# Changing a minibinder against a plant AP complex subunit sigma

The target is AP complex subunit sigma from Mesangiospermae.

Target sequence: MIRFILLQNRQGKTRLAKYYVPLEDSEKHKVEYEVHRLVVNRDPKFTNFVEFRTHKVIYRRYAGLFFSICVDITDNELVYLECIHLFVEILDHFFSNVCELDLVFNFHKVYLILDEFILAGELQETSKKAIIERMGELEKLD

Starting binder, the first reference: MSKEEILRDIKENREKYLELLDRAEEYLLKRGVSKEVLSNNLSEIRELIERVPSPPFKPPFRILRSLYLFLKSIEREIRAQ

Backbone model:
Amino acid sequence: MIRFILLQNRQGKTRLAKYYVPLEDSEKHKVEYEVHRLVVNRDPKFTNFVEFRTHKVIYRRYAGLFFSICVDITDNELVYLECIHLFVEILDHFFSNVCELDLVFNFHKVYLILDEFILAGELQETSKKAIIERMGELEKLD
Amino acid sequence: MSKEEILRDIKENREKYLELLDRAEEYLLKRGVSKEVLSNNLSEIRELIERVPSPPFKPPFRILRSLYLFLKSIEREIRAQ
């Protein structure tokens, strides 16, 4: 089960955060700080997952951002690494080589894309084509 | 749209776009967007709207185009609710 998703820049500014478990705002601040510290300086030779409290964080660096997914310690890391890859591919489709500024100006659309993937912390759709089609239908609203 | 057309549109509609950002913040908060993400992203957008006609501030065309597209997209989404 996915607990939260974070997109953060190298300086630790959170550009996107989605929580699938209830947390108070003060706790969200702590989580975002701690996850950033775990991933930002991690040696690239190490695996792309790390223990975080009683869970684990799967992460990848892309376009100057750190994409982090927190899941149960028993979850399969490869599933969520592929999830990050798929998410990045979809972002590249809509923003043509996505960068941090695209997230600043389009974060509302990025949240819509996330909601096509994940409902209540569970992966729903893993087809790039299906997600792009659904987003295309949503954008036809005048 | 040209860079000049975007700059003029923002200048002529600044107060309406700032009000739109306030409505967008309320809408996105209800959809579960965190306060930190809203603060980080909307403050940068608000600053751009407020500064755009002010020399020496001259943002690149890509940023102006992204700002314009964001404003039109969020306006459409809020109207559709």
């Amino acid at each position: 089960m996915i607990r939260f998703i974070l997109l953060q820049n190298r300086q630790g500014k959170t550009r996107l955060a989605k929580y699938y478990v209830p947390l108070e705002d003060s706790e969200k601040h702590k989580v975002e700080y701690e996850v950033h510290r775990l991933v930002v300086n991690r040696d690239p030779k190490f695996t792309n997952f790390v223990e975080f409290r009683t869970h684990k964080v799967i992460y990848r660096r892309y376009a100057g951002l750190f994409f982090s997914i927190c899941v149960d310690i028993t979850d399969n890391e490869l599933v969520y690494l592929e999830c990050i890859h798929l998410f990045v591919e979809i972002l590249d489709h809509f923003f043509s080589n996505v960068c941090e500024l695209d997230l600043v100006f389009n974060f509302h659309k990025v949240y819509l894309i996330l909601d096509e993937f994940i409902l209540a912390g569970e992966l729903q759709e893993t087809s790039k084509k299906a997600i792009i089609e659904r987003m295309g239908e949503l954008e036809k609203l005048d | 749209m040209s860079k000049e057309e975007i700059l003029r549109d923002i200048k002529e509609n600044r107060e309406k776009y700032l009000e739109l950002l306030d409505r967008a913040e309320e809408y996105l908060l209800k959809r579960g967007v965190s306060k930190e993400v809203l603060s980080n992203n909307l403050s940068e957008i608000r600053e751009l709207i407020e500064r755009v006609p002010s020399p020496p501030f001259k943002p690149p065309f890509r940023i102006l185009r992204s700002l314009y597209l964001f404003l039109k997209s969020i306006e459409r989404e809020i109207r559709a609710q």

All structures and shifts in binding described here are computed, and none has been confirmed by measurement.

## I45K and R62L

Binder I45 packs against target V104 and F105, while binder R62 has no steady partner. What do I45K and R62L do to the interaction?

Prediction: They loosen it, and the reference stays. No reliable pose emerges. Placing a charged lysine against a hydrophobic patch is the likelier cause, though the changes are not tested separately.

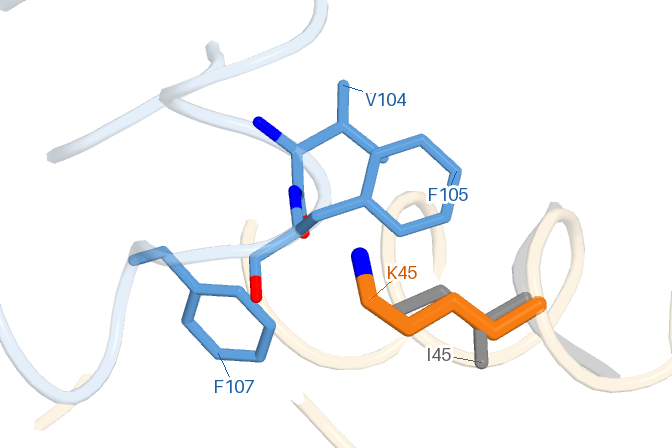
I45K is overlaid on the reference pose near target V104, F105 and F107, with the old side chain gray, the new one orange and target residues blue. Dashes in these pictures mark polar contacts in a single prediction; only those that persist from model to model count as bonds in the text.

## E44L and L48R

Binder E44 forms salt bridges with target K13 and R15, and binder L48 rests on target F105. How do E44L and L48R affect the bound state?

Prediction: Its stability is about the same, so neither is kept. L44 packs on target L101 and V104, perhaps offsetting the lost salt bridges, and R48 still lies against F105.

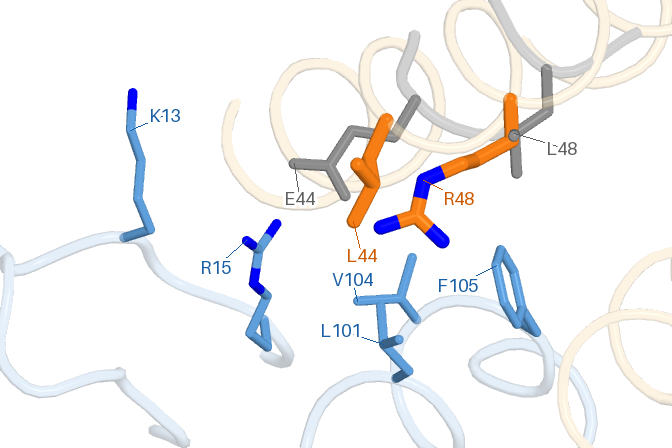
E44L and L48R are shown with target K13, R15, L101, V104 and F105.

## V33L and F70L

Binder V33, in a loop, touches target Y111, and binder F70 meets target F105 and H108. Do V33L and F70L hurt binding?

Prediction: Yes, and both are dropped. The binder's placement becomes uncertain. Leucine may fit the loop poorly, or cover the target's rings less well than phenylalanine.

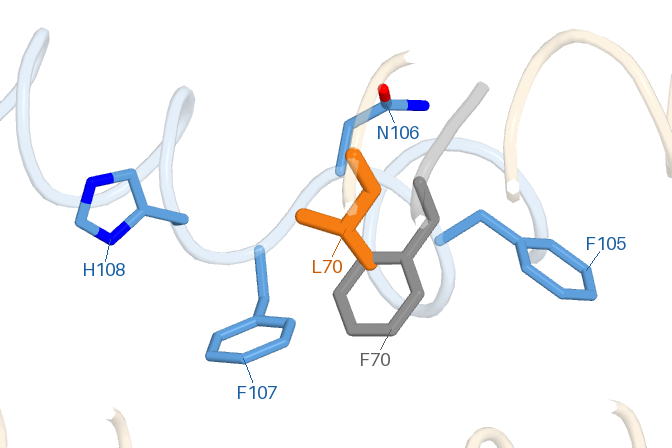
F70L is shown with target F105, N106, F107 and H108.

## E44G and S73D

Binder E44 pairs with target K13 and R15, and binder S73 hydrogen-bonds to target H108. Are E44G and S73D a help, a hindrance or neither?

Prediction: A hindrance, so the reference stands. No dependable pose is found. Glycine offers nothing in place of the salt bridges and can destabilise a helix, although the aspartate may also contribute.

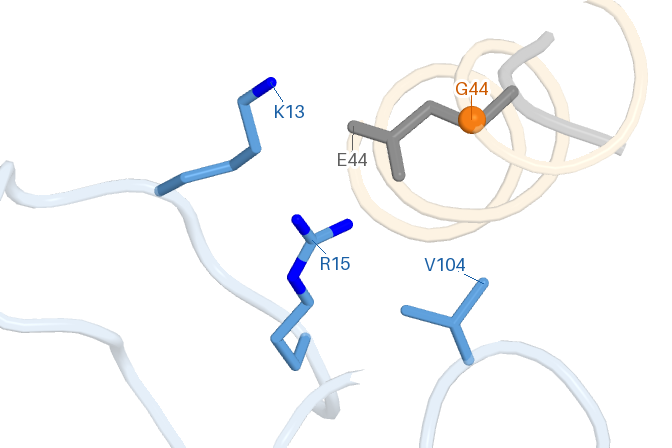
E44G is shown with target K13, R15 and V104.

## E36D and S66Q

Binder E36 hydrogen-bonds to target H29 but sits near the like charge of target E32. Binder S66 touches target F105. What do E36D and S66Q do to the interaction?

Prediction: They tighten it, making this variant the reference. D36 keeps the hydrogen bond and now touches E32, still charge against like charge. Q66 stays on F105, and binder V37 gains target F107. The longer glutamine may cover F105 better, but neither change can be credited alone.

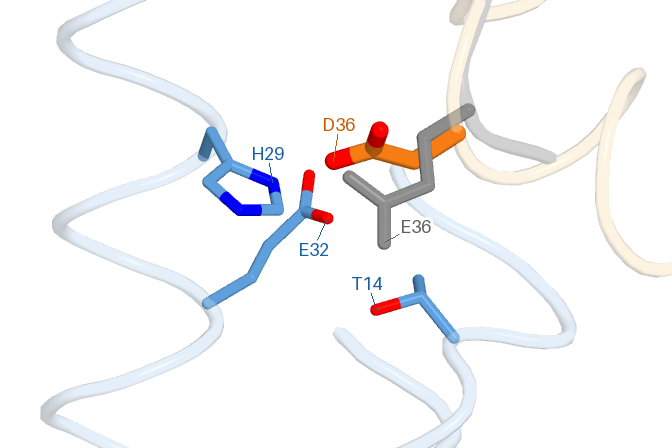
E36D is shown with target T14, H29 and E32.

## D36S and S73F

Binder D36 bonds to target H29 beside the acidic E32, and binder S73 bonds to target H108. What is the impact of D36S and S73F on the bound state?

Prediction: It is stabilised, and both are carried forward. S36 hydrogen-bonds to E32, F73 packs on H108, and binder F70 reaches target F107. Relief of charge repulsion and added aromatic packing could each help.

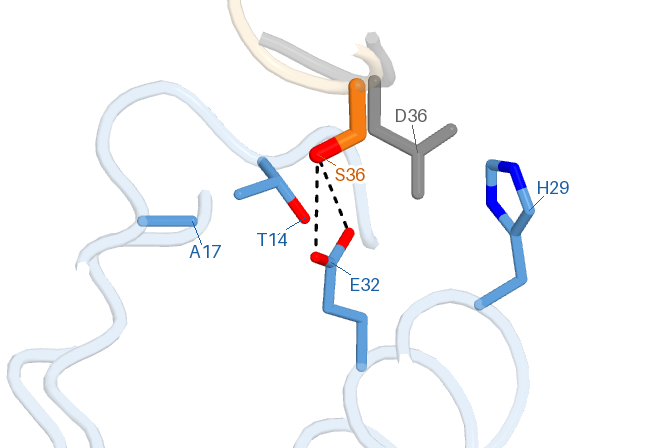
D36S is shown with target T14, A17, H29 and E32.

## N40Q and I45A

Binder N40 touches target K13 and hydrogen-bonds to the backbone of T14. Binder I45 covers target V104 and F105. Do N40Q and I45A hurt binding?

Prediction: Yes, badly, and they are discarded. The complex has no trustworthy pose. Alanine probably leaves the hydrophobic patch underfilled, and glutamine may be too long for the backbone bond.

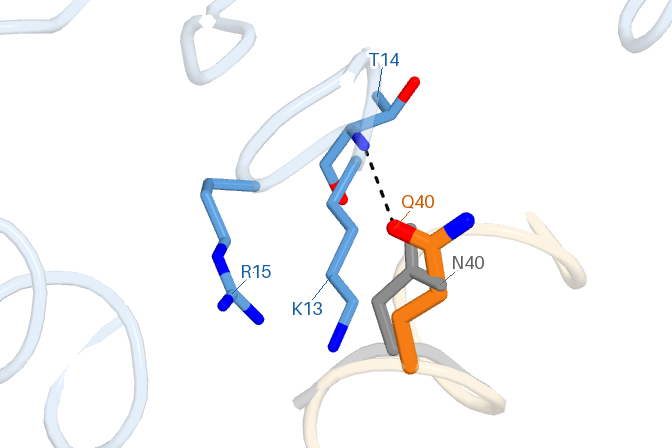
N40Q is shown with target K13, T14 and R15.

## V33M and S36R

Binder V33 now contacts target F107 and Y111, and binder S36 bonds to target E32. What is the verdict on V33M and S36R?

Prediction: A hindrance, leaving the reference unchanged. M33 keeps both aromatic partners, and R36 gains a salt bridge with E32 and a hydrogen bond to target H29. However, binder V37 loses F107, and binder Q66 trades a hydrogen bond with target D102 for one with N106. The longer side chains may shift the binder's seating.

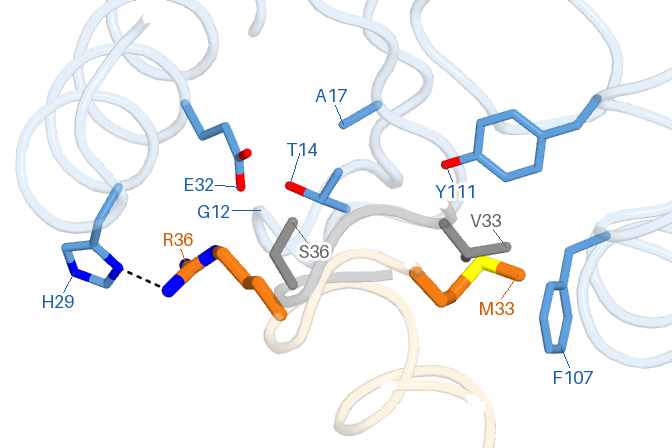
S36R and V33M are shown with target G12, T14, A17, H29, E32, F107 and Y111.

## S36K and F70L

Binder S36 bonds to target E32, and binder F70 lies against target F107. What do S36K and F70L do to the interaction?

Prediction: They loosen it greatly and are not kept. No convincing pose remains. Both variants containing F70L fare poorly, as do both with a long, basic residue at 36, so either change could be responsible.

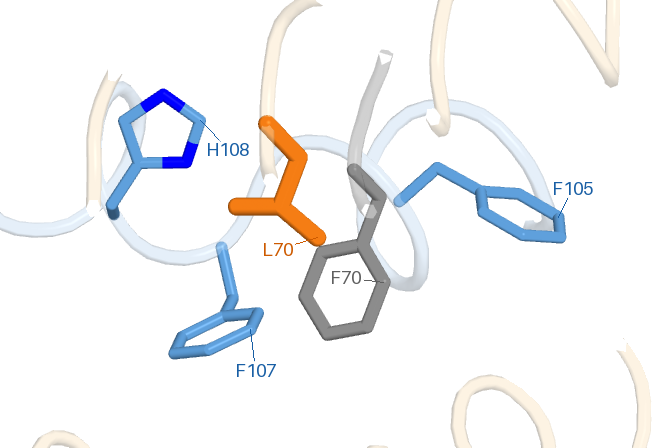
F70L is shown with target F105, F107 and H108.

## Q66S and L67N

Binder Q66 and L67 both pack on target F105, and Q66 also bonds to target D102. How do Q66S and L67N affect the bound state?

Prediction: It is strongly destabilised, so the reference holds. The pose cannot be assigned reliably. Serine is already present at 66 in the starting binder, which casts more suspicion on putting polar asparagine against F105.

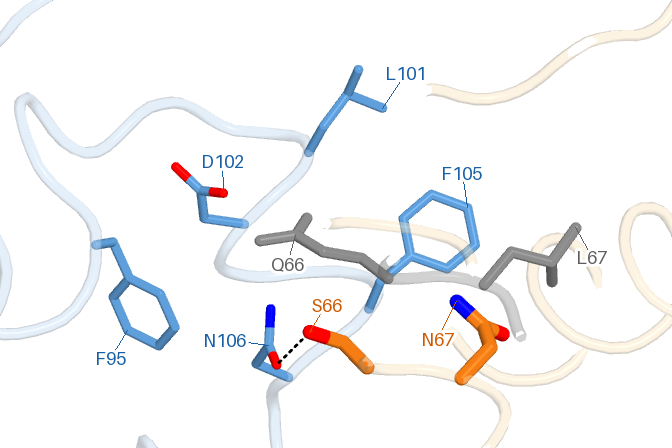
Q66S and L67N are shown with target F95, L101, D102, F105 and N106.

## V33I

Binder V33 sits against target F107 and Y111. Does V33I hurt binding?

Prediction: No, it helps, and this variant becomes the reference. I33 keeps both partners, and the backbone of binder S34 gains a hydrogen bond to Y111. Isoleucine probably fills more space while preserving valine's branching near the backbone, which leucine and methionine lack.

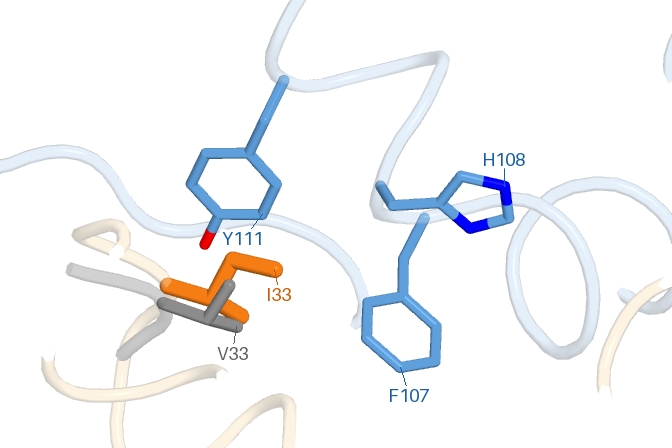
V33I is shown with target F107, H108 and Y111.

## E44Y and L67V

Binder E44 makes salt bridges to target K13 and R15, and binder L67 touches target F105. Do E44Y and L67V help, hinder or do neither?

Prediction: They hinder severely and are set aside. No credible pose results. Valine is shorter than leucine and less suited to helices, so it may support F105 poorly, but this variant cannot separate its effect from tyrosine's.

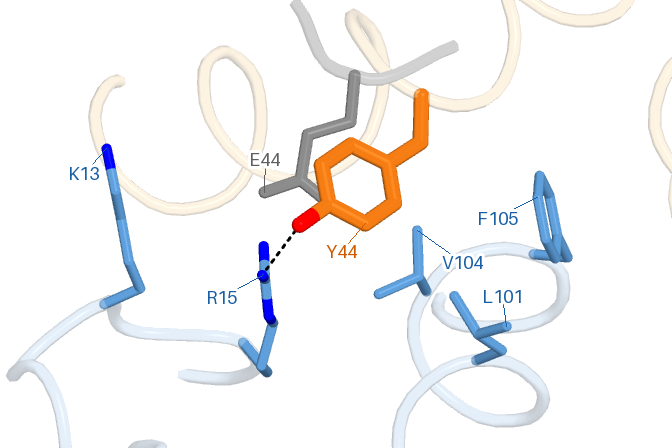
E44Y is shown with target K13, R15, L101, V104 and F105.

## L28W

Binder L28, in the first helix, packs on target F107. What does L28W do to the interaction?

Prediction: It tightens it, and W28 joins the reference. Tryptophan stays on F107, and binder L42 gains contact there as binder F70 loses it. The S34 backbone bond also disappears. The broad ring plausibly covers F107 well enough to outweigh these losses.

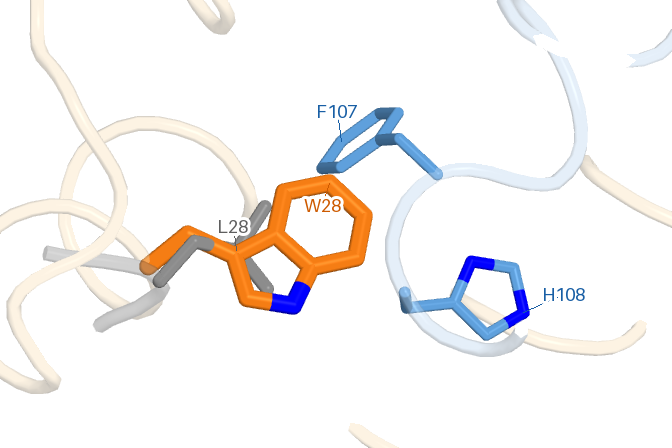
L28W is shown with target F107 and H108.

## I33S

Binder I33 contacts target F107 and Y111. What is the impact of I33S on the bound state?

Prediction: It is destabilised, so isoleucine stays. S33 has no lasting contact with the target, presumably being too small and polar to pack against these rings.

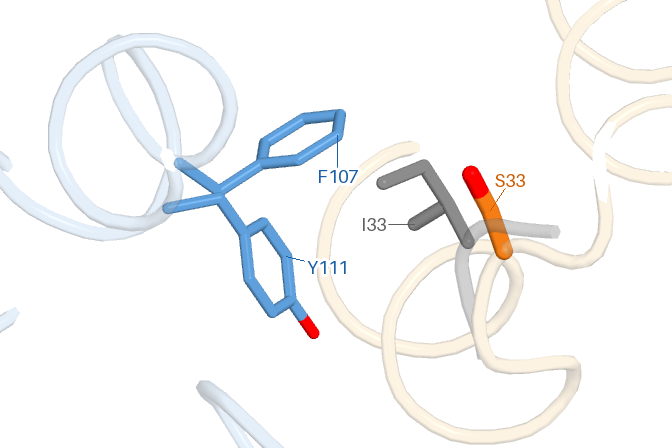
I33S is shown with target F107 and Y111.

## K35G

Binder K35 only grazes target D25 in the current reference. Does K35G hurt binding?

Prediction: No, binding is essentially unchanged, and lysine is retained. G35 makes no steady contact, which suggests that the lysine contributes little.

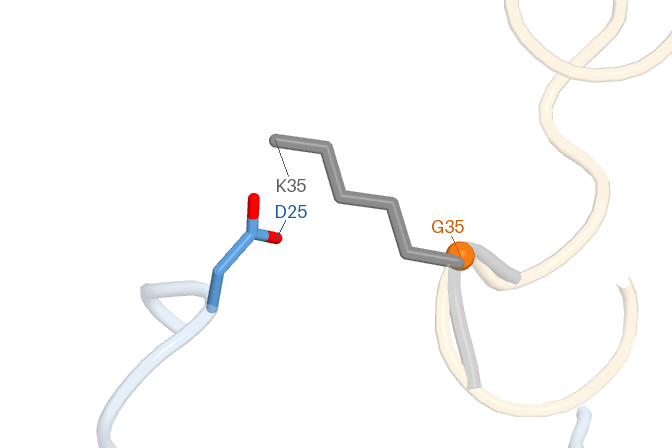
K35G is shown with target D25.

## E44W

Binder E44 still pairs with target K13 and R15. Is E44W a help, a hindrance or neither?

Prediction: A hindrance, and it is not adopted. W44 packs on target L101, V104 and F105 but gives up the salt bridges. Since the leucine variant tolerates that trade, tryptophan's bulk or shape may be the problem.

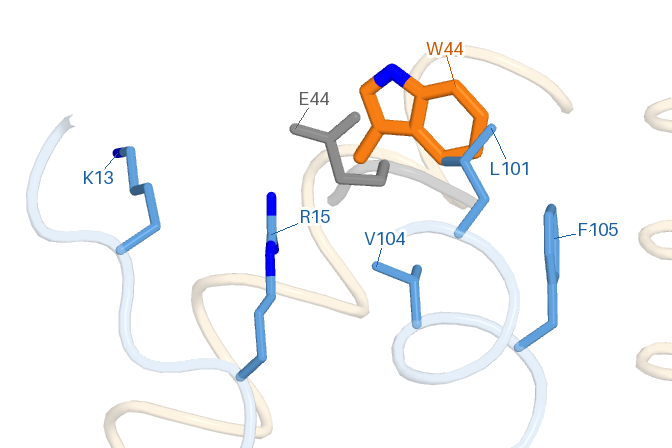
E44W is shown with target K13, R15, L101, V104 and F105.

## S34P

Binder S34, in the loop, brushes target A17, E32 and Y111. What does S34P do to the interaction?

Prediction: It tightens it, giving a new reference. P34 packs on target strand residues A17 and Y19, and binder N41 adds packing on target R15. Proline offers a nonpolar surface and may stiffen the loop, apparently outweighing a new like-charge approach between binder E77 and target D142.

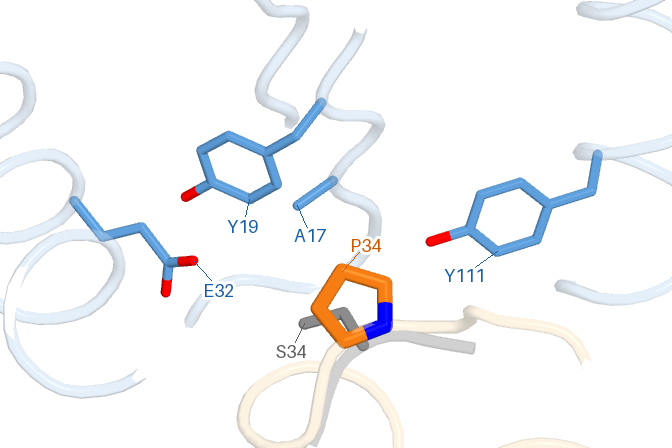
S34P is shown with target A17, Y19, E32 and Y111.

## E44Y and I63E

Binder E44 is salt-bridged to target K13 and R15, and binder I63 packs on target L101 and F105. How do E44Y and I63E affect the bound state?

Prediction: It is stabilised, and both are kept. Y44 packs on L101, E63 retains isoleucine's partners, and binder E77 no longer lies near target D142. The contacts do not clearly explain the gain. Tyrosine's acceptance here does suggest that L67V drove the earlier loss.

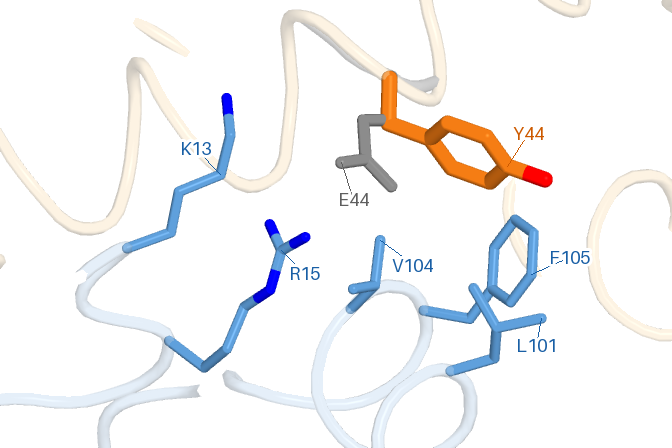
E44Y is shown with target K13, R15, L101, V104 and F105.

## The resulting binder and the target's preferences

This last variant is the best overall, with a confidently modelled interface and far better predicted binding than the start. It carries L28W, V33I, S34P, E36S, E44Y, I63E, S66Q and S73F.

Final sequence: MSKEEILRDIKENREKYLELLDRAEEYWLKRGIPKSVLSNNLSYIRELIERVPSPPFKPPFRELRQLYLFLKFIEREIRAQ

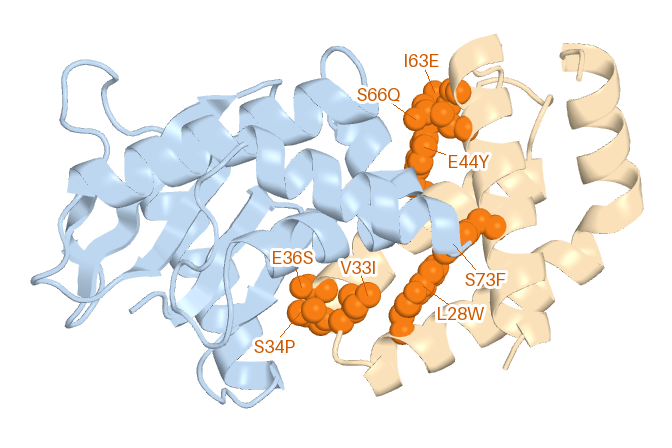
The final complex has the target in pale blue, the binder in pale orange and the side chains that differ from the start as orange spheres.

The predictions favor nonpolar cover over the target's helical patch of L101, V104, F105 and F107. Binder I45, L67 and F70 converge on F105, and every variant that shrinks them or makes them polar fares worse, though always alongside another change. Around F107 and Y111, single changes support a large aromatic at binder 28 and isoleucine at 33, with L38 and L42 completing the packing. Proline at binder 34 suits target A17 and Y19.

Polar contacts flank this patch. Binder N40 and N41 hydrogen-bond to the backbone of target T14 and R15, and binder R62 and Q66 engage target D102. With support only from paired changes, the predictions also favor a small, neutral hydrogen bonder at binder 36, phenylalanine at 73 against target H108, and tyrosine at 44 together with glutamate at 63. Binder 35 appears to matter little.

The predictions argue against serine at binder 33 and tryptophan at 44 and, less directly, against glycine at 44 and long basic residues at 36.